# Editing a nanobody against a BlaI/MecI/CopY regulator

The target is a BlaI/MecI/CopY family transcriptional regulator from a Gemmatimonadales bacterium.

Target sequence: MNGLPEDVRTFLHQHVDSVEQLEVLLLLWRAPERGWTSEEVATAVYSHPSSVVRRLAMLLGQGLLREREPGCYQYAPRTADLHDTVTRLDHTYRERRVAVVTLIASKPIENVRAFSDAFRIRRKKEE

Starting nanobody, numbered sequentially: QVQLQESGGGLEQPGGSLRLSCATSGVLSSYSDMGWYRQAPGKQRELVATFLNDGTKIYADFVEGRFTISRDNAKNTVYLQMNGLRPEDTAVYYCHATRFNGRPGLVESYWGQGTQVTVSS

The predicted pose of the binder on its target:
């Protein structure tokens, strides 16, 4: 069985601590010229605006988004190589969904944030 | 204004071949990625194959070695050679390109009008 690409594994380890954060990122990646409010994102990923606001703030701080106006977020990776990684991540997630979800859920415990998000992931139904 | 123009779609029999072309008014080397997506009725648009900015190629798993993406920089054209066509390949095929510009990087996304590929059953 083929493993996940190394750049994707490294990216998931460094930037993605929940399936919700991954789905928010890929939503914006798919329409890169569009600005999104937290309410629009929450509707699109079947989540709550309060949770989505936290995910958008994290992605903004990680250099994956920009804020066009207050409360309006757009996909804006810092480098072309980072954009390549996010593109490969989308395809990897489509082809190997379970492996990606498992990797996110199994991140080391020294990351207390990942432990908390793993509990939240188990409480959500699907996607 | 970047424009993408697909051609080469049509009707084919199972096992047949088609070659799709996408001509761009831009310079191929200026794109971060460029390639092909497809959308069958009632389904989500999905990647078929693309060149990334570092020159590597991605193929969706369903391609199974049947399709080959290539490009001709002098003609500003990207191709999709489709062999071993199956009825499941029936879809509108879209050319897609992105351009990375600036700090933080803005990604501009460009889509062609699409070309219909139909594989009879």
């Amino acid at each position: 069985m083929n493993g996940l690409p190394e750049d994707v594994r490294t990216f998931l380890h460094q930037h993605v601590d929940s399936v919700e954060q991954l789905e928010v990122l890929l939503l914006l990646w798919r329409a890169p010229e569009r600005g999104w409010t937290s309410e629009e994102v929450a509707t699109a990923v079947y989540s709550h605006p309060s949770s989505v606001v936290r995910r958008l703030a994290m992605l903004l701080g990680q250099g994956l988004l920009r804020e066009r106006e207050p409360g309006c977020y757009q996909y804006a990776p810092r480098t072309a190589d980072l954009h390549d990684t996010v593109t490969r991540l989308d395809h990897t997630y489509r082809e190997r969904r379970v492996a990606v979800v498992t990797l996110i859920a199994s991140k080391p415990i020294e990351n207390v944030r990942a432990f908390s998000d793993a509990f939240r992931i188990r409480r959500k139904k699907e996607e | 204004q970047v424009q993408l123009q697909e051609s080469g779609g049509g009707l084919e029999q199972p096992g047949g071949s088609l070659r799709l072309s996408c001509a761009t008014s831009g310079v191929l080397s200026s794109y971060s990625d460029m390639g092909w997506y497809r959308q069958a009725p009632g389904k989500q648009r999905e990647l078929v194959a693309t060149f990334l900015n570092d020159g590597t190629k991605i193929y969706a798993d369903f391609v199974e070695g049947r399709f080959t993406i290539s490009r001709d920089n002098a003609k500003n054209t990207v191709y999709l050679q489709m062999n071993g066509l199956r009825p499941e390949d029936t879809a509108v095929y879209y050319c897609h390109a992105t351009r990375f510009n600036g700090r933080p990087g803005l990604v501009e996304s460009y889509w062609g009008q699409g070309t219909q590929v139909t594989v009879s059953s």

Every structure, gain and loss described here is a computational estimate rather than a measurement.

## The CDR loops and the target's surface

Trial 1. Does S32->H + L106->I give the target a stronger partner than the starting design?

Result: No, a far weaker one is predicted. Binder S32 in CDR1 grazes target H83 and D84, while L106 in CDR3 rests against target R66. The variant has no reliable pose, so neither edit can be singled out.

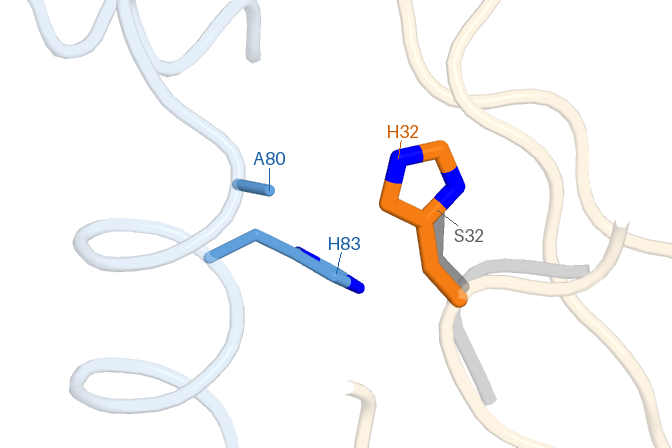
S32->H near target A80 and H83, with the old side chain gray, the new one orange and target residues blue. Each close-up shows one of several predicted models, with close polar atoms joined by dashes; some don't hold up in repeat predictions, and the text doesn't count them.

Trial 2. Does D54->S + S109->Q impair binding?

Result: Yes, predicted binding is severely impaired. In CDR2, binder D54 hydrogen-bonds through its backbone to target D84, despite their like charges. In CDR3, S109 lies against target P32. Serine should remove the repulsion, yet the pair yields no dependable complex.

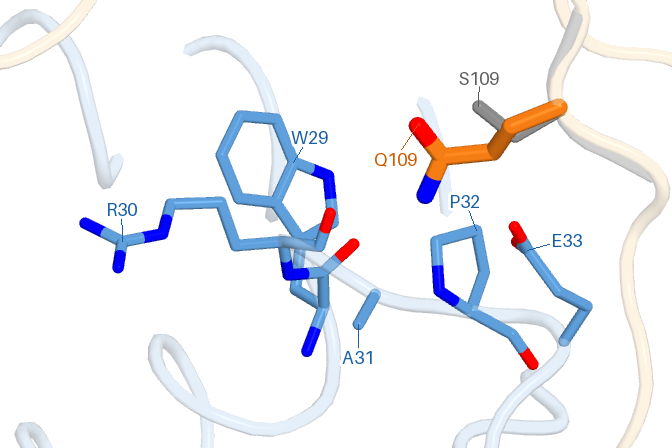
S109->Q overlaid on the earlier pose, beside target W29 through E33.

Trial 3. Is the D54->P + T98->N variant a poorer binder than the running best?

Result: Yes, far poorer in the model. Proline constrains the backbone that bonds to target D84, and binder T98 in CDR3 only brushes target H83. With the new pose uncertain, the cause remains open.

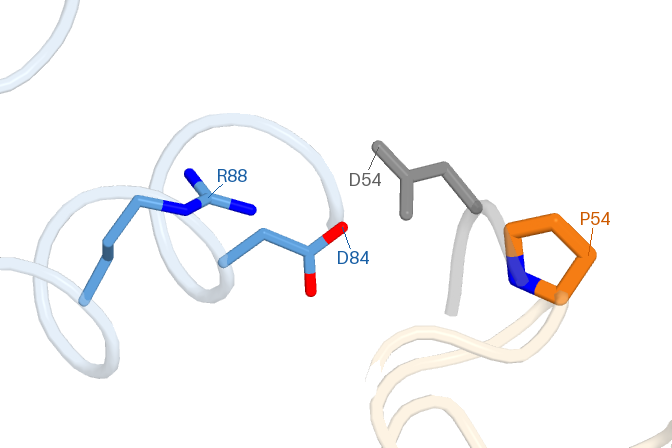
D54->P near target D84 and R88.

Trial 4. Does T98->Q + V107->F qualify as an improvement?

Result: It doesn't; predicted binding drops steeply. Binder V107 in CDR3 nestles among target P32, Y75, P77 and H83. Phenylalanine may be too large there, but position 98 also changes and no credible pose emerges.

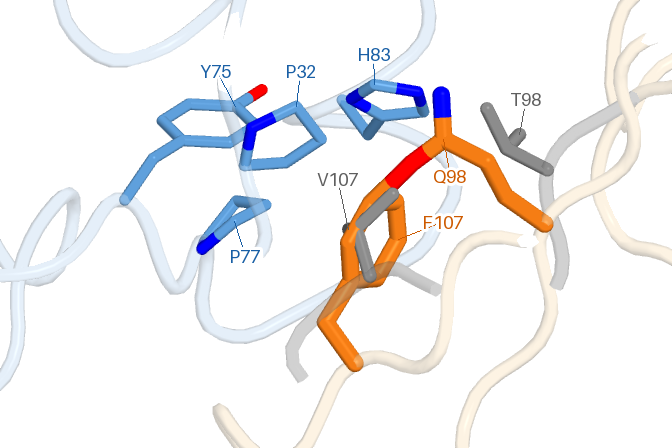
V107->F and T98->Q with target P32, Y75, P77 and H83.

## CDR2 and the helix around target D84

Trial 5. Does the L52->A + I58->L variant retain less affinity than the running best?

Result: Yes, much less is predicted. Both CDR2 residues lie along the target helix, L52 against D84 and T87, and I58 against R88 and H91. Alanine plausibly gives up useful packing, though the variant cannot be placed reliably.

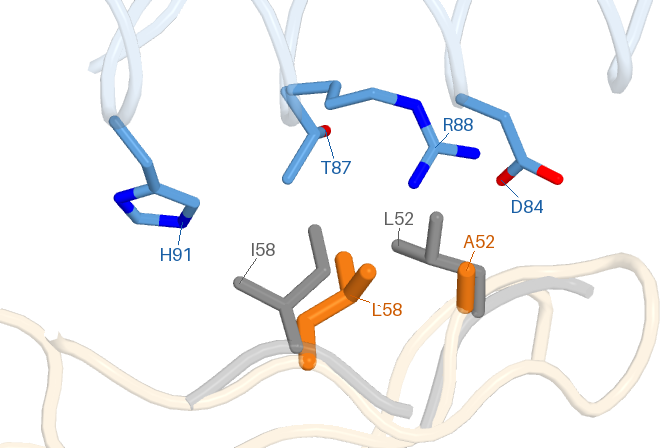
I58->L and L52->A overlaid on the earlier pose, with target D84, T87, R88 and H91.

Trial 6. Would L52->F + G105->L make a better binder?

Result: No, a far worse one is expected. Binder G105 in CDR3 makes a main-chain hydrogen bond with target P77. Both edits add bulk at existing contacts, but without a trustworthy pose, crowding is only a guess.

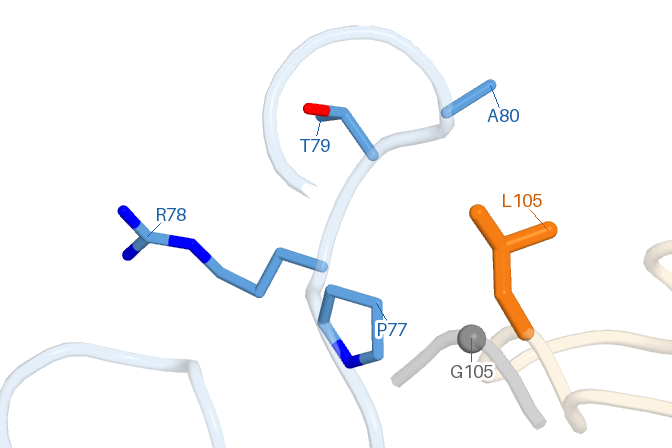
G105->L beside target P77, R78, T79 and A80.

Trial 7. Does N53->D + D54->S give the target a stronger partner?

Result: No, the modelled partner is far weaker, with no settled pose. Binder N53 in CDR2 hydrogen-bonds to target D84 and the backbone of A80. Aspartate would bring negative charge near target D81 and D84, a plausible penalty, although D54->S also featured in an earlier loss.

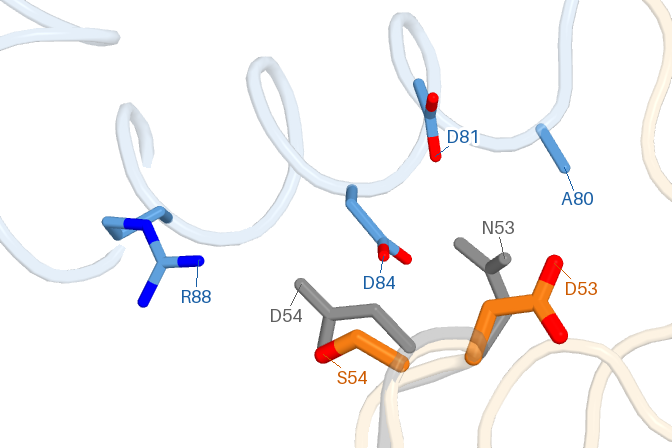
N53->D and D54->S overlaid on the earlier pose, with target A80, D81, D84 and R88.

Trial 8. Does N53->R + F100->L impair binding?

Result: Yes, predicted binding is impaired. Binder R53 trades asparagine's hydrogen bonds for a salt bridge with target D84, and binder D54 leaves D84 to pair with target R88. In CDR3, however, F100 covers target P77 through A80, whereas leucine reaches T79, A80 and H83. Losing P77 and R78 may outweigh the improved charge pairing.

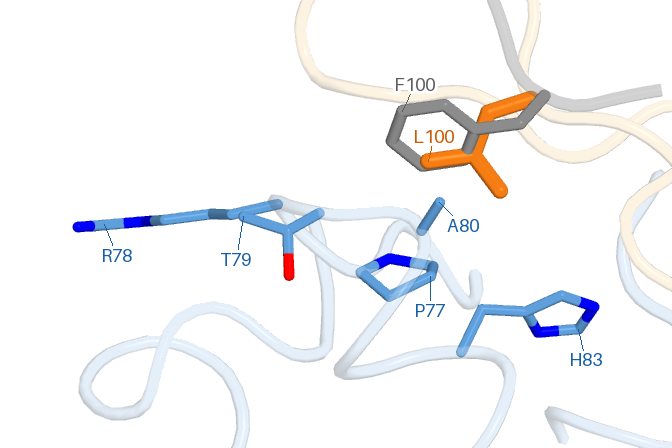
F100->L with target P77 through A80 and H83.

Trial 9. Is the D54->E + S109->I variant a poorer binder than the running best?

Result: Yes, it is predicted to be far poorer. Glutamate keeps the negative charge near target D84 on a longer arm, and isoleucine adds bulk beside target P32. No convincing pose shows which matters.

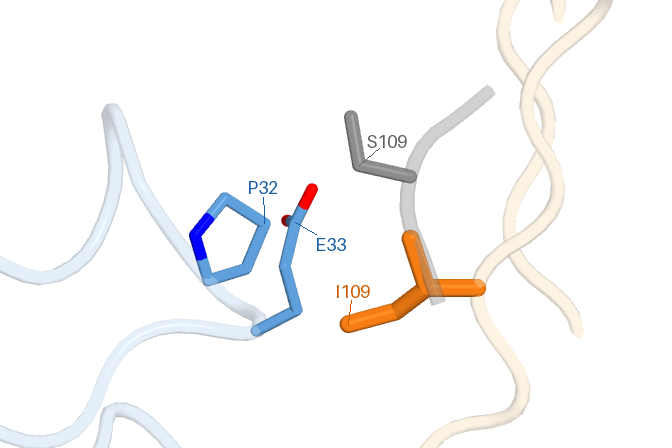
S109->I beside target P32 and E33.

Trial 10. Does I58->D + S109->H qualify as an improvement?

Result: It doesn't; computed binding falls sharply and the pose is unresolved. Aspartate removes the hydrophobic surface resting on target R88 and H91, which may be costly, while histidine again enlarges the residue facing target P32.

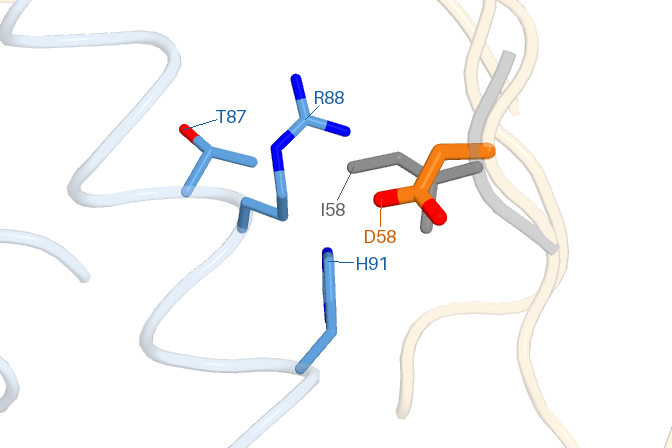
I58->D overlaid on the earlier pose, with target T87, R88 and H91.

Trial 11. Does the N53->R + I58->L variant retain less affinity than the running best?

Result: No, it is predicted to hold more and becomes the running best. Binder R53 now forms salt bridges with target D81 and D84. Binder D54 again swaps its like-charged neighbour D84 for target R88, and L58 keeps contact with target H91. Charge matching is the likely benefit, though neither edit is tested alone. Compared with trial 8, this variant also keeps the ring at position 100.

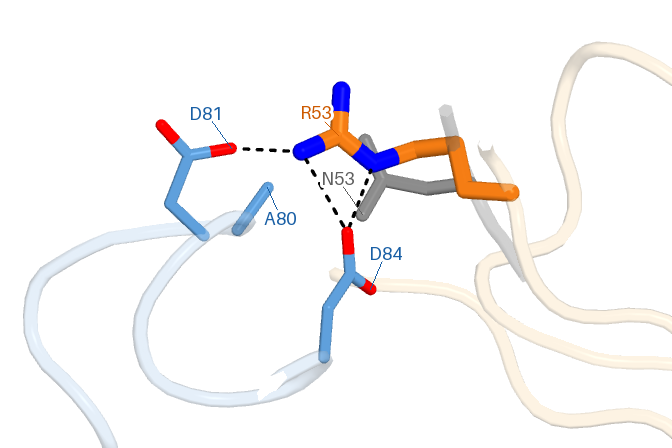
N53->R with target A80, D81 and D84.

## The helix and the target's A76–T79 loop

Trial 12. Would Y59->L + F100->W make a better binder?

Result: Yes, a better one is predicted, and both edits are carried forward. Binder W100 preserves packing on target R78, T79 and A80 and adds a hydrogen bond to the P77 backbone, which tryptophan's ring NH can donate and phenylalanine's ring cannot. That seems the likelier contribution, since CDR2 position 59 only skims target H91 before and after. Binder L58 also gains contact with target R88.

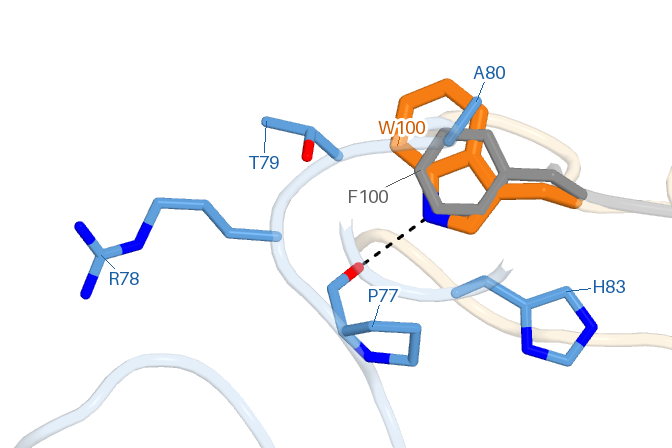
F100->W with target P77 through A80 and H83.

Trial 13. Does L58->S + G105->Y give the target a stronger partner than the running best?

Result: No, a far weaker one is computed. Binder S58 hydrogen-bonds to target H91 but loses R88, while Y105 reaches target R78. Elsewhere, binder R53 loses target D81, L52 loses target T87, and framework D61 loses its backbone bond to target E95. The new contacts apparently cannot compensate.

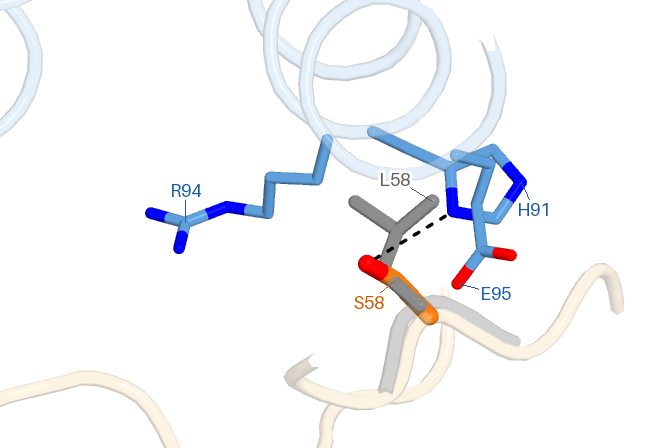
L58->S near target H91, R94 and E95, with the old binder overlaid on the new pose.

Trial 14. Does L58->A + G105->A impair binding?

Result: Yes, modelled binding is impaired. Binder A105 touches target R78, but A58 keeps only H91. The links to target D81 and E95 seen lost in trial 13 disappear again, suggesting that a large hydrophobic residue at 58 helps seat the binder along the helix.

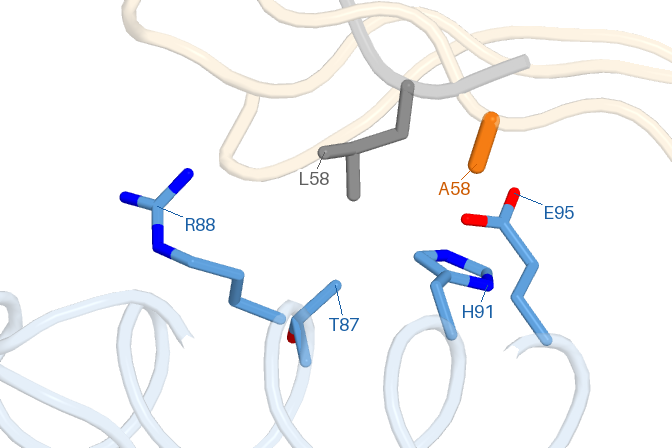
L58->A with target T87, R88, H91 and E95.

Trial 15. Is the W100->L + L106->D variant a poorer binder than the running best?

Result: Yes, far poorer by prediction, with no reliable pose. Leucine cannot make the ring's hydrogen bond to target P77. Aspartate might seem suited to target R66, but it replaces a leucine already packed there. Either loss could matter.

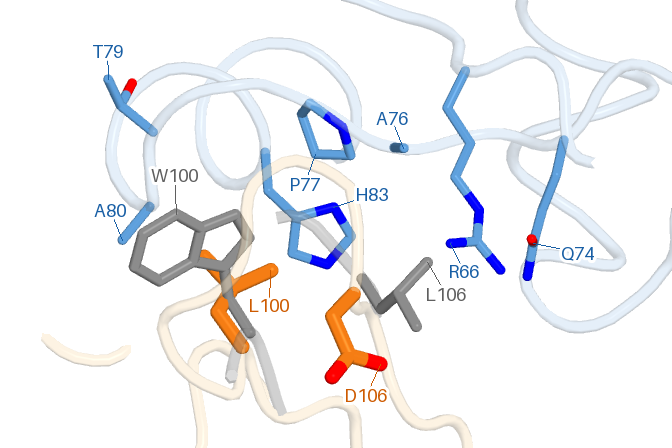
W100->L and L106->D overlaid on the earlier pose, with target residues including R66, P77, T79 and A80.

Trial 16. Does S32->R + L52->A qualify as an improvement?

Result: It doesn't; predicted binding plunges. Arginine offers positive charge near target D84, which binder R53 already engages, and alanine shortens the side chain touching target T87. The pose is too uncertain to separate these effects.

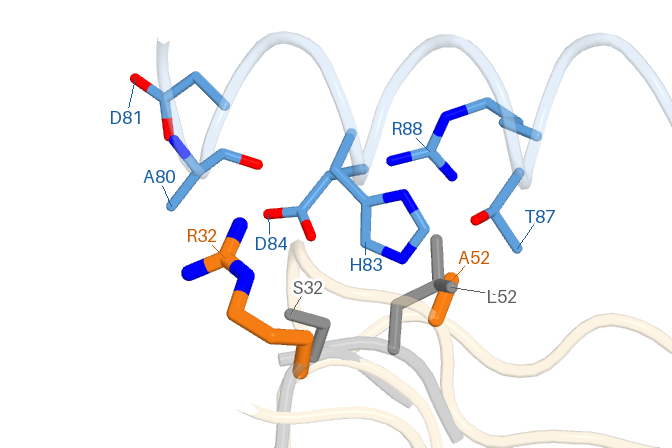
S32->R and L52->A overlaid on the earlier pose, with target residues including D81, H83, D84 and T87.

Trial 17. Does the G105->S + E108->T variant retain less affinity than the running best?

Result: No, it holds more in the model and becomes the running best. Where glycine only grazes target A76 and P77, binder S105 packs against R78, and neighbouring L106 gains target A76. In CDR3, T108 stays at the fringe of target E33, possibly easing glutamate's repulsion. Tyrosine and alanine at 105 also reach R78 in losing variants, so that contact alone guarantees nothing.

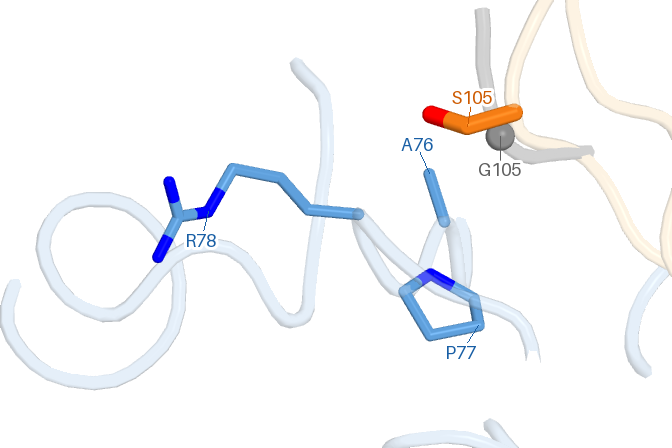
G105->S beside target A76, P77 and R78.

Trial 18. Would T98->S + S105->D make a better binder?

Result: No, a far worse one is predicted. Binder position 98, by now hydrogen-bonded to target H83, keeps that bond as serine. D105 forms no salt bridge with target R78 and only brushes the loop, while L106 loses target A76. Looser loop packing may explain the decline.

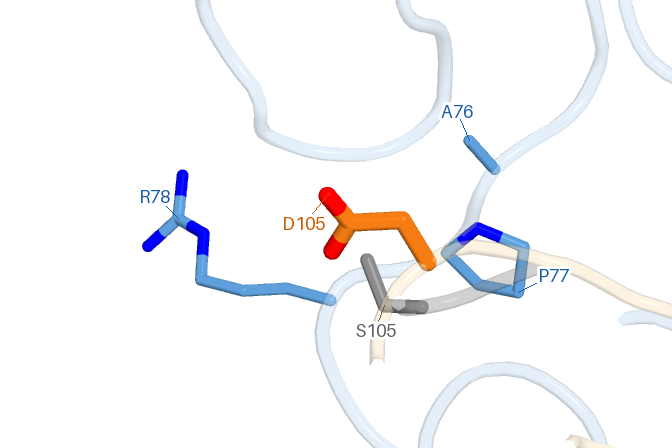
S105->D beside target A76, P77 and R78.

## The interface as a whole

The overall best comes from trial 17 and carries N53->R + I58->L + Y59->L + F100->W + G105->S + E108->T. It is predicted to bind far better than the starting design, with a confidently modelled interface.

Final sequence: QVQLQESGGGLEQPGGSLRLSCATSGVLSSYSDMGWYRQAPGKQRELVATFLRDGTKLLADFVEGRFTISRDNAKNTVYLQMNGLRPEDTAVYYCHATRWNGRPSLVTSYWGQGTQVTVSS

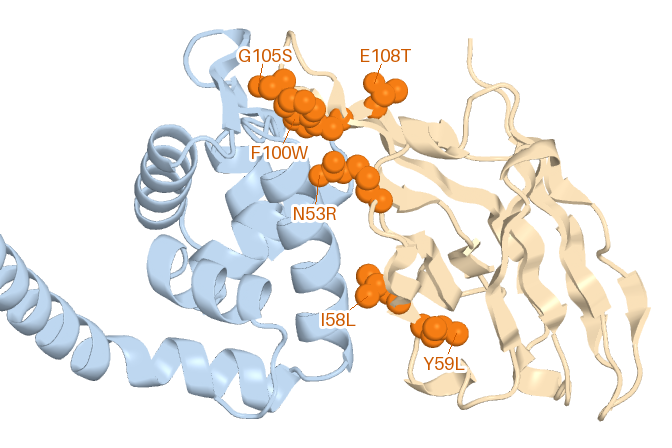
The final complex, with the target pale blue, the binder pale orange and side chains changed from the start as orange spheres.

Along the target helix, the predictions favor matched charges flanked by hydrophobic packing: binder R53 facing target D81 and D84, D54 facing R88, and leucines at 52 and 58 covering T87, R88 and H91.

At the target loop, they favor tryptophan at binder position 100, bonded to the P77 backbone, and a small neutral serine at 105 against R78. Binder L106 on target R66 and A76, V107 between target P32 and H83, and a small S109 beside target P32 complete the surface.

The predictions disfavor shrinking binder positions 52, 58 or 100, enlarging 32, 107 or 109, replacing D54, and placing aspartate at 53, 58, 105 or 106. Because every edit comes paired with another, each preference remains an inference.